The target is a bacterial SCP2 domain-containing protein.

Target sequence: MEREELKEKIREKFVKSMRAPLKAIPLWMEAIGVGVFIAQIVDAHPNFKERLGEIDDKVFMFEAMDIGKKFFLHIKDREVKVVPHMLRTPDVEMRGEVKVLVDVLTGKEDPDTVFFSRKLEISGDTAVAIHFKNILAGLG

Starting binder: PEILKKPNLRLILDESEDGLYAYLRFRMGGVIVETDSYVKNAPPELKEQSKEFARNFHEFIRAYYASQ

Predicted structure:
């Protein structure tokens, strides 16, 4: 079995596990989902990974308002640390429905389009927010 | 919990009569995840589903690094 074929099969099995309807999903399972999702985006986009160096030591909070969940990305030294909680005030906050957040992070939606249609709320440090938004736009 | 030769994943499930504690740390593609969680009064079904999910995730991470 080819390396890429095995990787795809393992990914599909894991994705199926995460799509199963659970009435209560523990925080650690949610963190796996978010972390794997972000890791796959970073793996698929070398330019995105390189551009993370442009926003060093910044904290981004994402809130999926329709499901009442949030997580934090701490970007430092071109690494992304995904945590459910941080004591540090995030530099930028991004709020929307989970589908909107996923579509922006996968490049299916342009961040400006969803922001100006009021589907995505962005707040915090304006310069950092604009910079991060432009990096996200490069995923499309 | 198992000890891996290259510990890119540490996942501990600690079952008690009153609940289920989980500690998680893993690294994948330049991403680090670290968290813990506790479910009070975790039903047996959740405990079993958690163990199965943990086994699948161990396999997933092991396969990911084997394919690098």

Every structure and every binding outcome here comes from computational prediction, not from measurement.

## Candidate 1: F57A

We begin with F57A, in the binder's helix, where Phe57 rests against the target's Phe14, Ile32 and Val36. This candidate is predicted to bind far more weakly, and it can no longer be placed reliably on the target. Alanine probably leaves a hole where the ring covered a hydrophobic patch. The starting design remains our parent sequence, the best so far and the one we edit next.

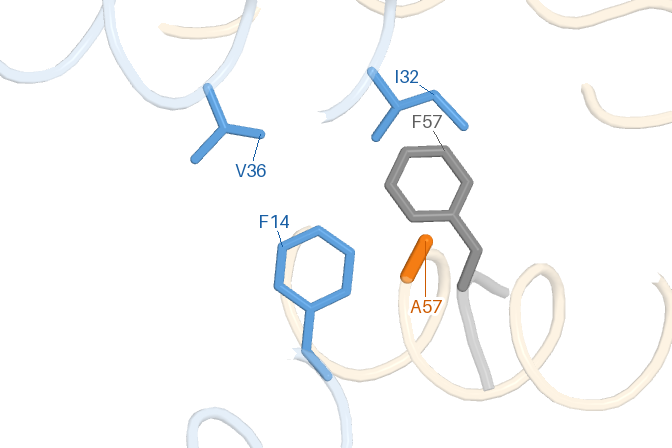
F57A, with the old side chain in gray, the new one in orange, and target residues Phe14, Ile32 and Val36 in blue. The close-ups each come from a single predicted structure, whose polar contacts are dashed; the text goes by what most predictions agree on, which may be fewer bonds.

## Candidate 2: R27A

Next is R27A, on the binder's third strand, where Arg27 forms a salt bridge with the target's Glu79. Predicted binding is about the same. Alanine makes no lasting contact, so the bridge seems to contribute little, as is common for charge pairs exposed to water. We keep arginine.

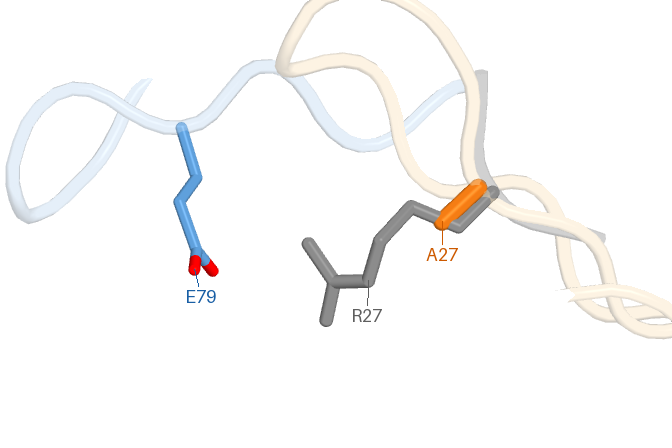
R27A beside the target's Glu79.

## Candidate 3: L11F

On the second strand, L11F replaces a leucine that touches the target's Trp28. The edit is predicted to weaken binding. Phenylalanine still meets Trp28, and the binder's Asn56 picks up the target's Lys13, so the contacts don't explain the loss. Perhaps the rigid ring fits less comfortably than leucine, which stays.

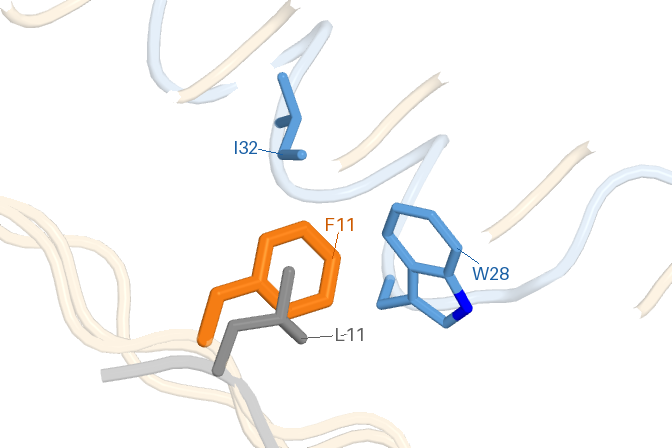
L11F with the target's Trp28 and Ile32.

## Candidate 4: L24W

Now take L24W. The binder's Leu24, on the third strand, lies against the target's Trp28 and Ile32. The candidate is predicted to bind much more weakly, and we set it aside. Tryptophan touches the same residues, but its surroundings shift: although new contacts form along the fourth strand, the binder's Leu11, Phe26 and Val33 lose the target's Trp28, Gly35 and Val82, respectively. The large ring likely crowds the hydrophobic center.

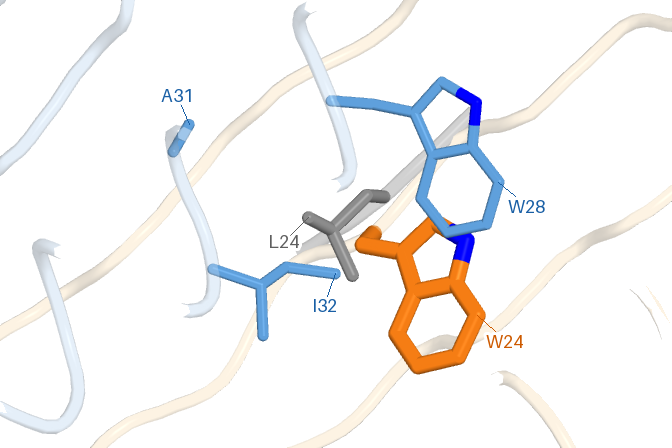
L24W among the target's Trp28, Ala31 and Ile32.

## Candidate 5: Y64W

Toward the end of the binder's helix, Y64W changes a tyrosine that hydrogen-bonds to the target's Asp43. Predicted binding hardly moves. Tryptophan leans on Asp43 without that bond, which suggests that the bond is dispensable or that packing makes up for it. The parent sequence keeps tyrosine.

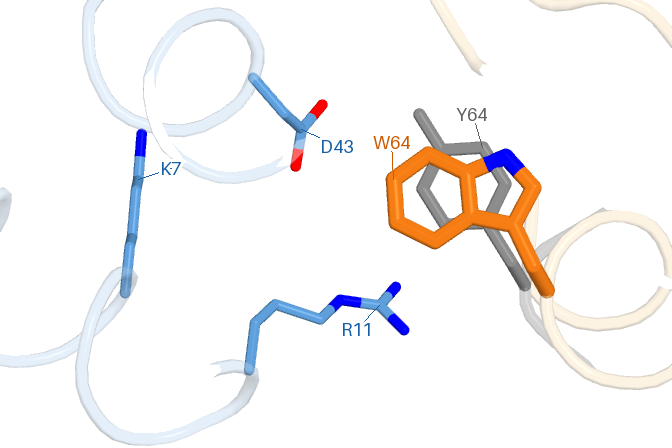
Y64W with the target's Lys7, Arg11 and Asp43.

## Candidate 6: F57L

With F57L we return to the binder's ring that touches the target's Phe14, Ile32 and Val36. The edit is predicted to weaken binding greatly, and no dependable bound arrangement emerges. Being hydrophobic is apparently not enough here; the size or flat face of phenylalanine may matter too.

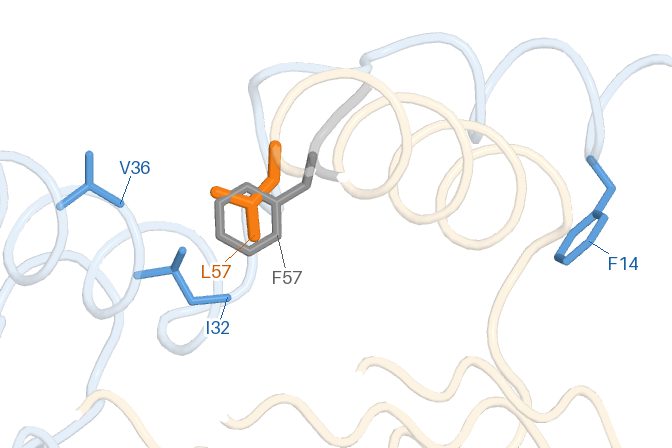
F57L near the target's Phe14, Ile32 and Val36.

## Candidate 7: P43S and F57L

This candidate pairs P43S, at a loop proline with no lasting target contact, with F57L, at the ring facing the target's Phe14, Ile32 and Val36. It is predicted to bind far more weakly than the parent sequence. Ser43 makes no stable contact either, while Leu57 reaches Phe14 and Ile32 but misses Val36, and several strand contacts rearrange. Given the result for F57L alone, the leucine is the likely cause. Neither edit is kept.

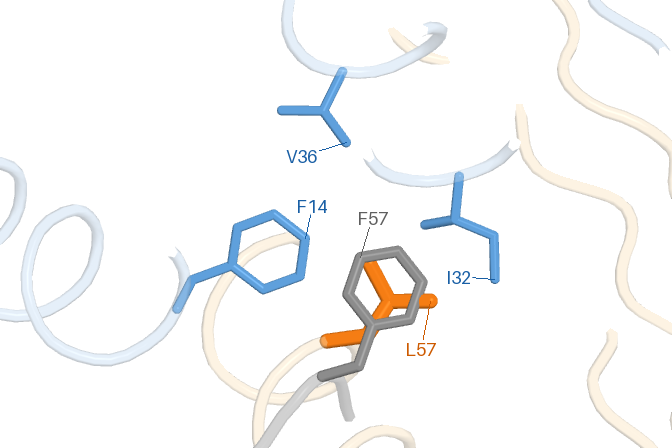
The F57L edit of this pair, with the target's Phe14, Ile32 and Val36.

## Candidate 8: T35A

On the binder's fourth strand, T35A trims a threonine that touches the target's Trp28 and Pro84. The candidate is predicted to bind more tightly, and it becomes the parent sequence. Alanine keeps both neighbors, and the binder's Glu34 gains a backbone hydrogen bond to the target's Val82 and packing against Lys81, though some hydrophobic contacts elsewhere drop away. A smaller side chain plausibly lets the binder's strand settle closer to the target's.

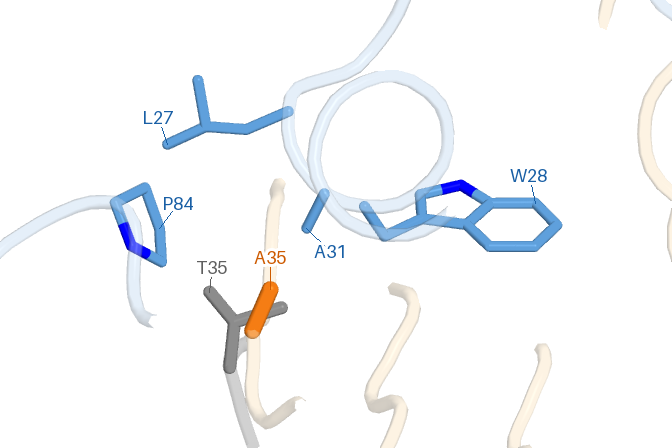
T35A with the target's Leu27, Trp28, Ala31 and Pro84.

## Candidate 9: V31K

Along the same strand, V31K changes a valine nestled against the target's Ile38, Ala39 and Val80. This is predicted to weaken binding sharply, and the binder's placement becomes uncertain. The likely reason is that lysine brings a long, charged side chain into a nonpolar site, where giving up its water is costly. Valine stays.

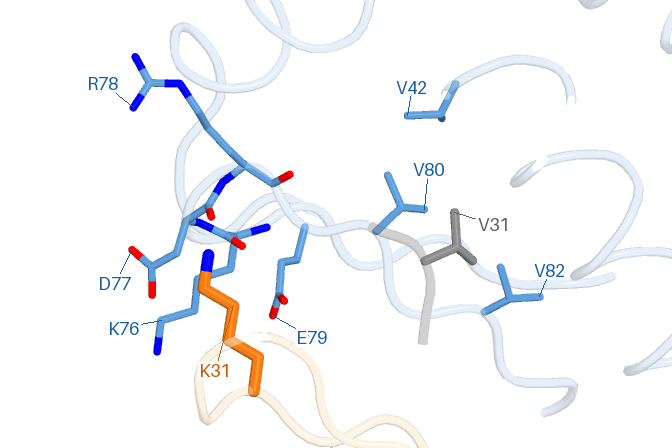
V31K laid onto the parent sequence's pose, with target residues including Val42, Glu79, Val80 and Val82.

## Candidate 10: N56K

Back in the binder's helix, N56K replaces an asparagine that touches the target's Lys13. The candidate is predicted to bind about as tightly as the parent sequence. The new lysine has no persistent partner on the target, so the Lys13 contact appears to be worth little. We leave the edit behind.

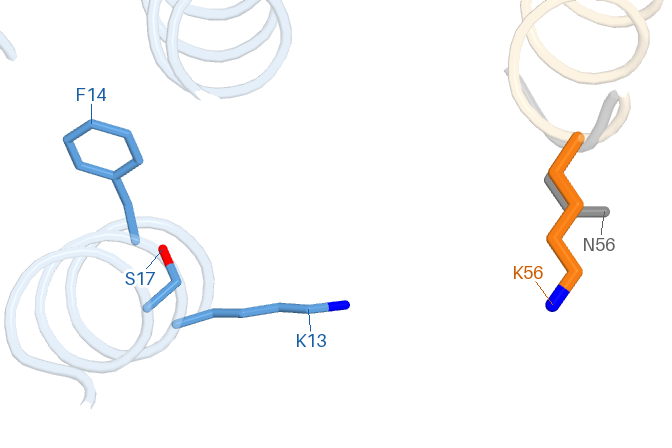
N56K near the target's Lys13, Phe14 and Ser17.

## Candidate 11: A35R

A35R revisits the binder's alanine beside the target's Trp28 and Pro84. It is predicted to weaken binding. Arginine keeps Pro84 and trades Trp28 for the target's Leu27 and Ala31, while the binder's Glu34 loses its salt bridge and packing with the target's Lys81. That fits the idea that a small residue here helps the strands lie together, and we retain alanine.

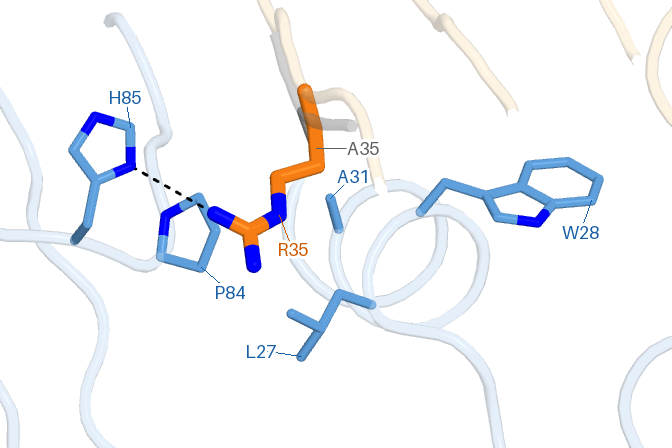
A35R with the target's Leu27, Trp28, Ala31 and Pro84.

## Candidate 12: A22L

On the third strand, A22L enlarges an alanine that meets the target's Trp28. This candidate is predicted to bind more weakly and is dropped. Leucine reaches the target's Ile25 as well as Trp28, but contacts around the tryptophan reshuffle: the binder's Leu13 loses it, while Ser37 moves onto it from the target's Leu27. The added bulk may disturb an already snug fit.

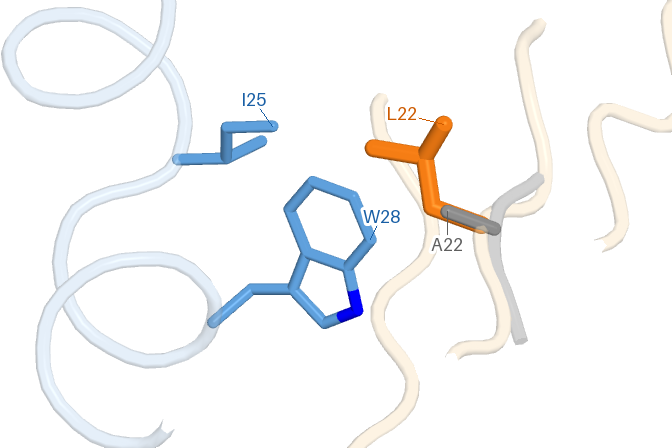
A22L beside the target's Ile25 and Trp28.

## Candidate 13: N56Q

N56Q lengthens the amide side chain in the binder's helix that touches the target's Lys13. Predicted binding is essentially unchanged. Glutamine, like lysine before it, holds no regular contact with the target, again suggesting that this position matters little. The parent sequence keeps asparagine.

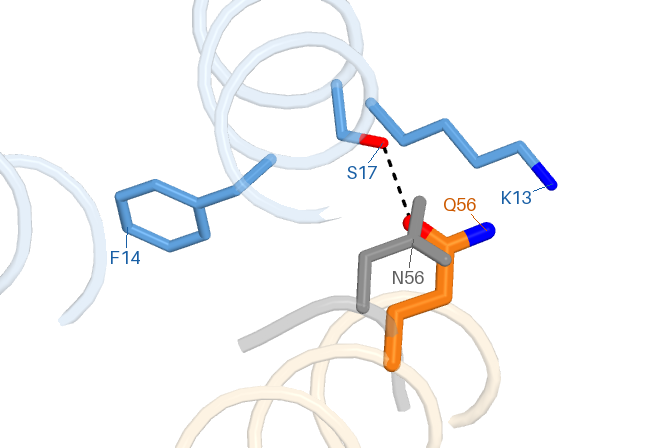
N56Q with the target's Lys13, Phe14 and Ser17.

## Candidate 14: F57L

Here F57L is made in the parent sequence carrying T35A, where the binder's Phe57 touches the target's Phe14 and Ile32. Once more, the candidate is predicted to bind far more weakly, with no trustworthy placement on the target. The need for the ring seems to hold in both backgrounds, so phenylalanine remains.

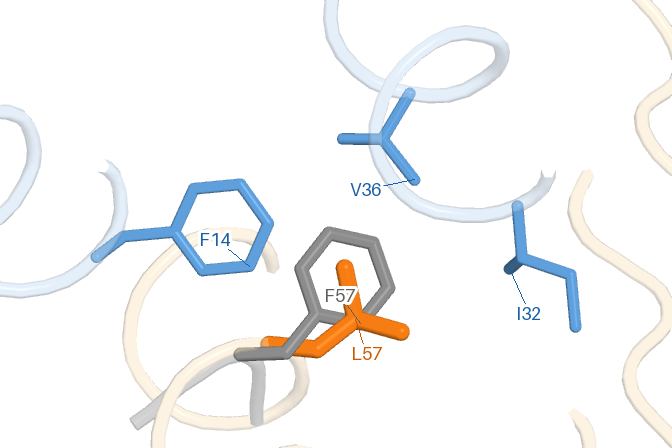
F57L in the T35A background, with the target's Phe14, Ile32 and Val36.

## Candidate 15: V33L

Now consider V33L, on the fourth strand, where the binder's Val33 faces Ala31 and Gly35 in a target helix. The edit is predicted to weaken binding greatly, and it is not kept. Leucine retains those contacts and adds the target's Val82; other packing appears too, although the binder's Leu24 loses the target's Trp28. The contacts alone don't account for so large a drop. Valine's compact shape and preference for strands may suit this close approach to the helix.

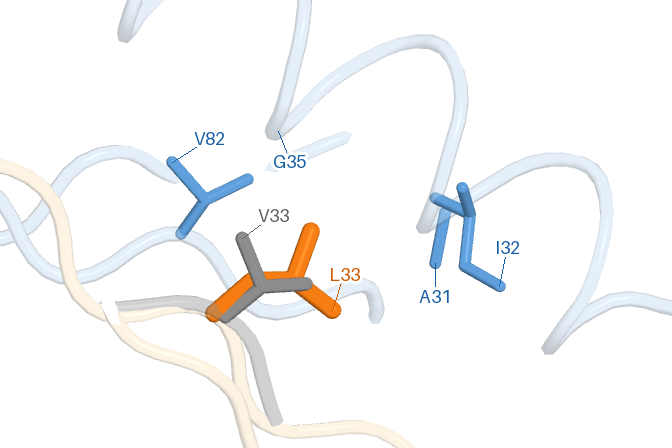
V33L among the target's Ala31, Ile32, Gly35 and Val82.

## Candidate 16: Q49F

Early in the binder's helix, Q49F replaces a glutamine lying against the target's Leu22. The edit is predicted to strengthen binding, and it joins T35A in the parent sequence. Phenylalanine contacts the target's Ala20 and Met29, and the binder's Phe26 regains the target's Gly35. An aromatic ring probably covers this nonpolar surface better than a polar amide can.

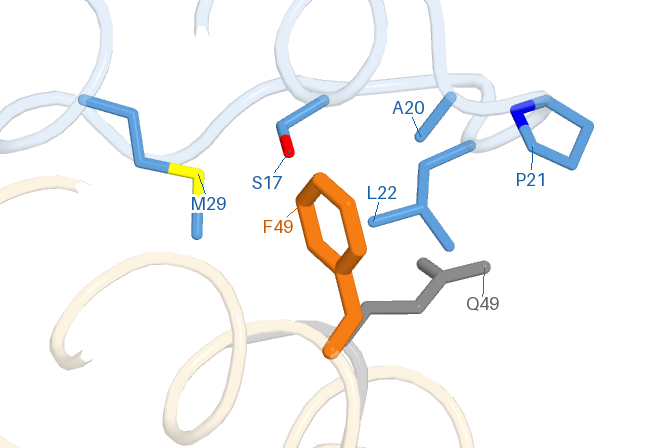
Q49F with the target's Ala20, Pro21, Leu22 and Met29.

## Candidate 17: L24V and G30N

L24V shortens the third-strand leucine touching the target's Trp28 and Ile32, while G30N alters a loop glycine whose backbone hydrogen-bonds to that of the target's Val80. The candidate is predicted to bind more tightly, and both edits enter the parent sequence.

Val24 keeps the leucine's partners. Asn30 preserves the Val80 bond, adds a hydrogen bond to the backbone of the target's Arg78 and rests against the target's Lys49. Next door, the binder's Val31 gains the target's Val42. Better anchoring of the loop, less crowding in the center, or both could be responsible, since neither edit is tested alone.

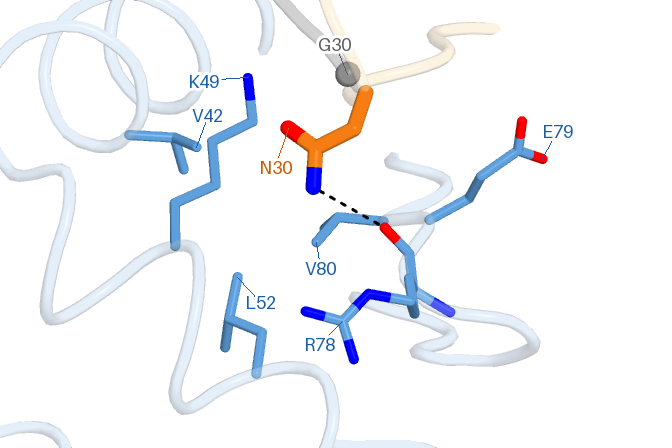
The G30N edit of this pair, with the target's Val42, Lys49, Arg78 and Val80.

## Candidate 18: V33Y and V39Y

V33Y and V39Y both fall on the binder's fourth strand, where Val33 meets the target's Ala31 and Gly35, and Val39 only grazes the target's Pro26. The candidate is predicted to bind much more weakly, so neither edit is carried forward. Tyr33 loses Gly35 and spreads across the target's Ala31, Ile32, Val82 and Pro84. Tyr39 finds no lasting partner, and the binder's Ser37 loses the target's Leu27. Excess bulk at position 33 would agree with the V33L result, but we cannot separate the two edits.

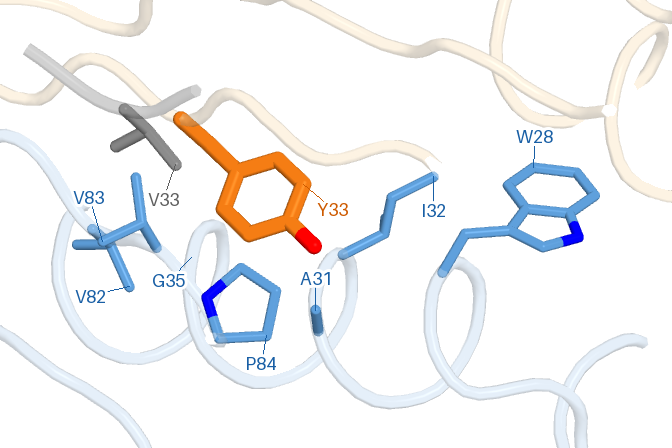
The V33Y edit of this pair, with target residues including Ala31, Ile32, Gly35, Val82 and Pro84.

## The final design and what the target favors

The best design carries L24V, G30N, T35A and Q49F. It is predicted to bind far more tightly than the starting binder, with a confidently modelled interface.

Final sequence: PEILKKPNLRLILDESEDGLYAYVRFRMGNVIVEADSYVKNAPPELKEFSKEFARNFHEFIRAYYASQ

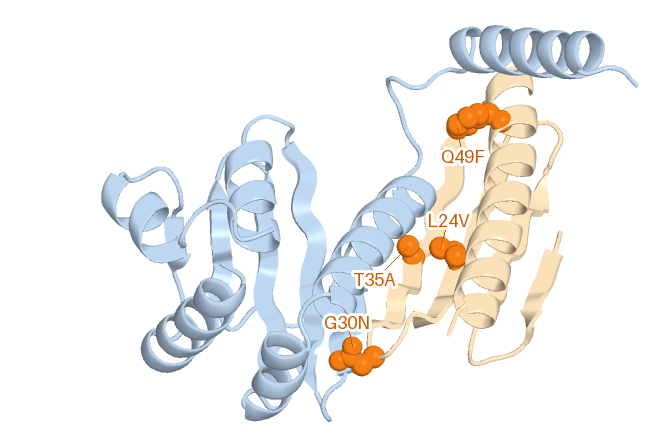
The whole final complex, with the target in pale blue, the binder in pale orange and the side chains that differ from the start as orange spheres.

So what does this target want? The predictions favor a closely fitted hydrophobic surface over its Trp28, Ile32 and Val36. On the binder's sheet, that means modest side chains: leucine at 11, alanine at 22, and valine or leucine at 24. On the binder's helix, it means aromatic rings, with Phe57 especially sensitive to replacement and Phe49 extending the coverage to the target's Ala20, Leu22 and Met29. The binder's Phe26, Phe53 and Phe60 also line this surface, though no candidate tests them.

The predictions also favor backbone pairing with the target's strand at Val80 and Val82. Along that edge, the preferred binder has valines at 31 and 33, a small alanine at 35, and an asparagine at 30 that reaches the target's backbone, although its benefit is seen only together with L24V. The edits tried at binder positions 27, 56 and 64 make little predicted difference.

What the predictions advise against is losing the ring at binder position 57, putting a charge like lysine's at 31, or adding bulk at 11, 22, 24, 33 or 35. A larger side chain may touch more of the target and still be predicted to bind more weakly.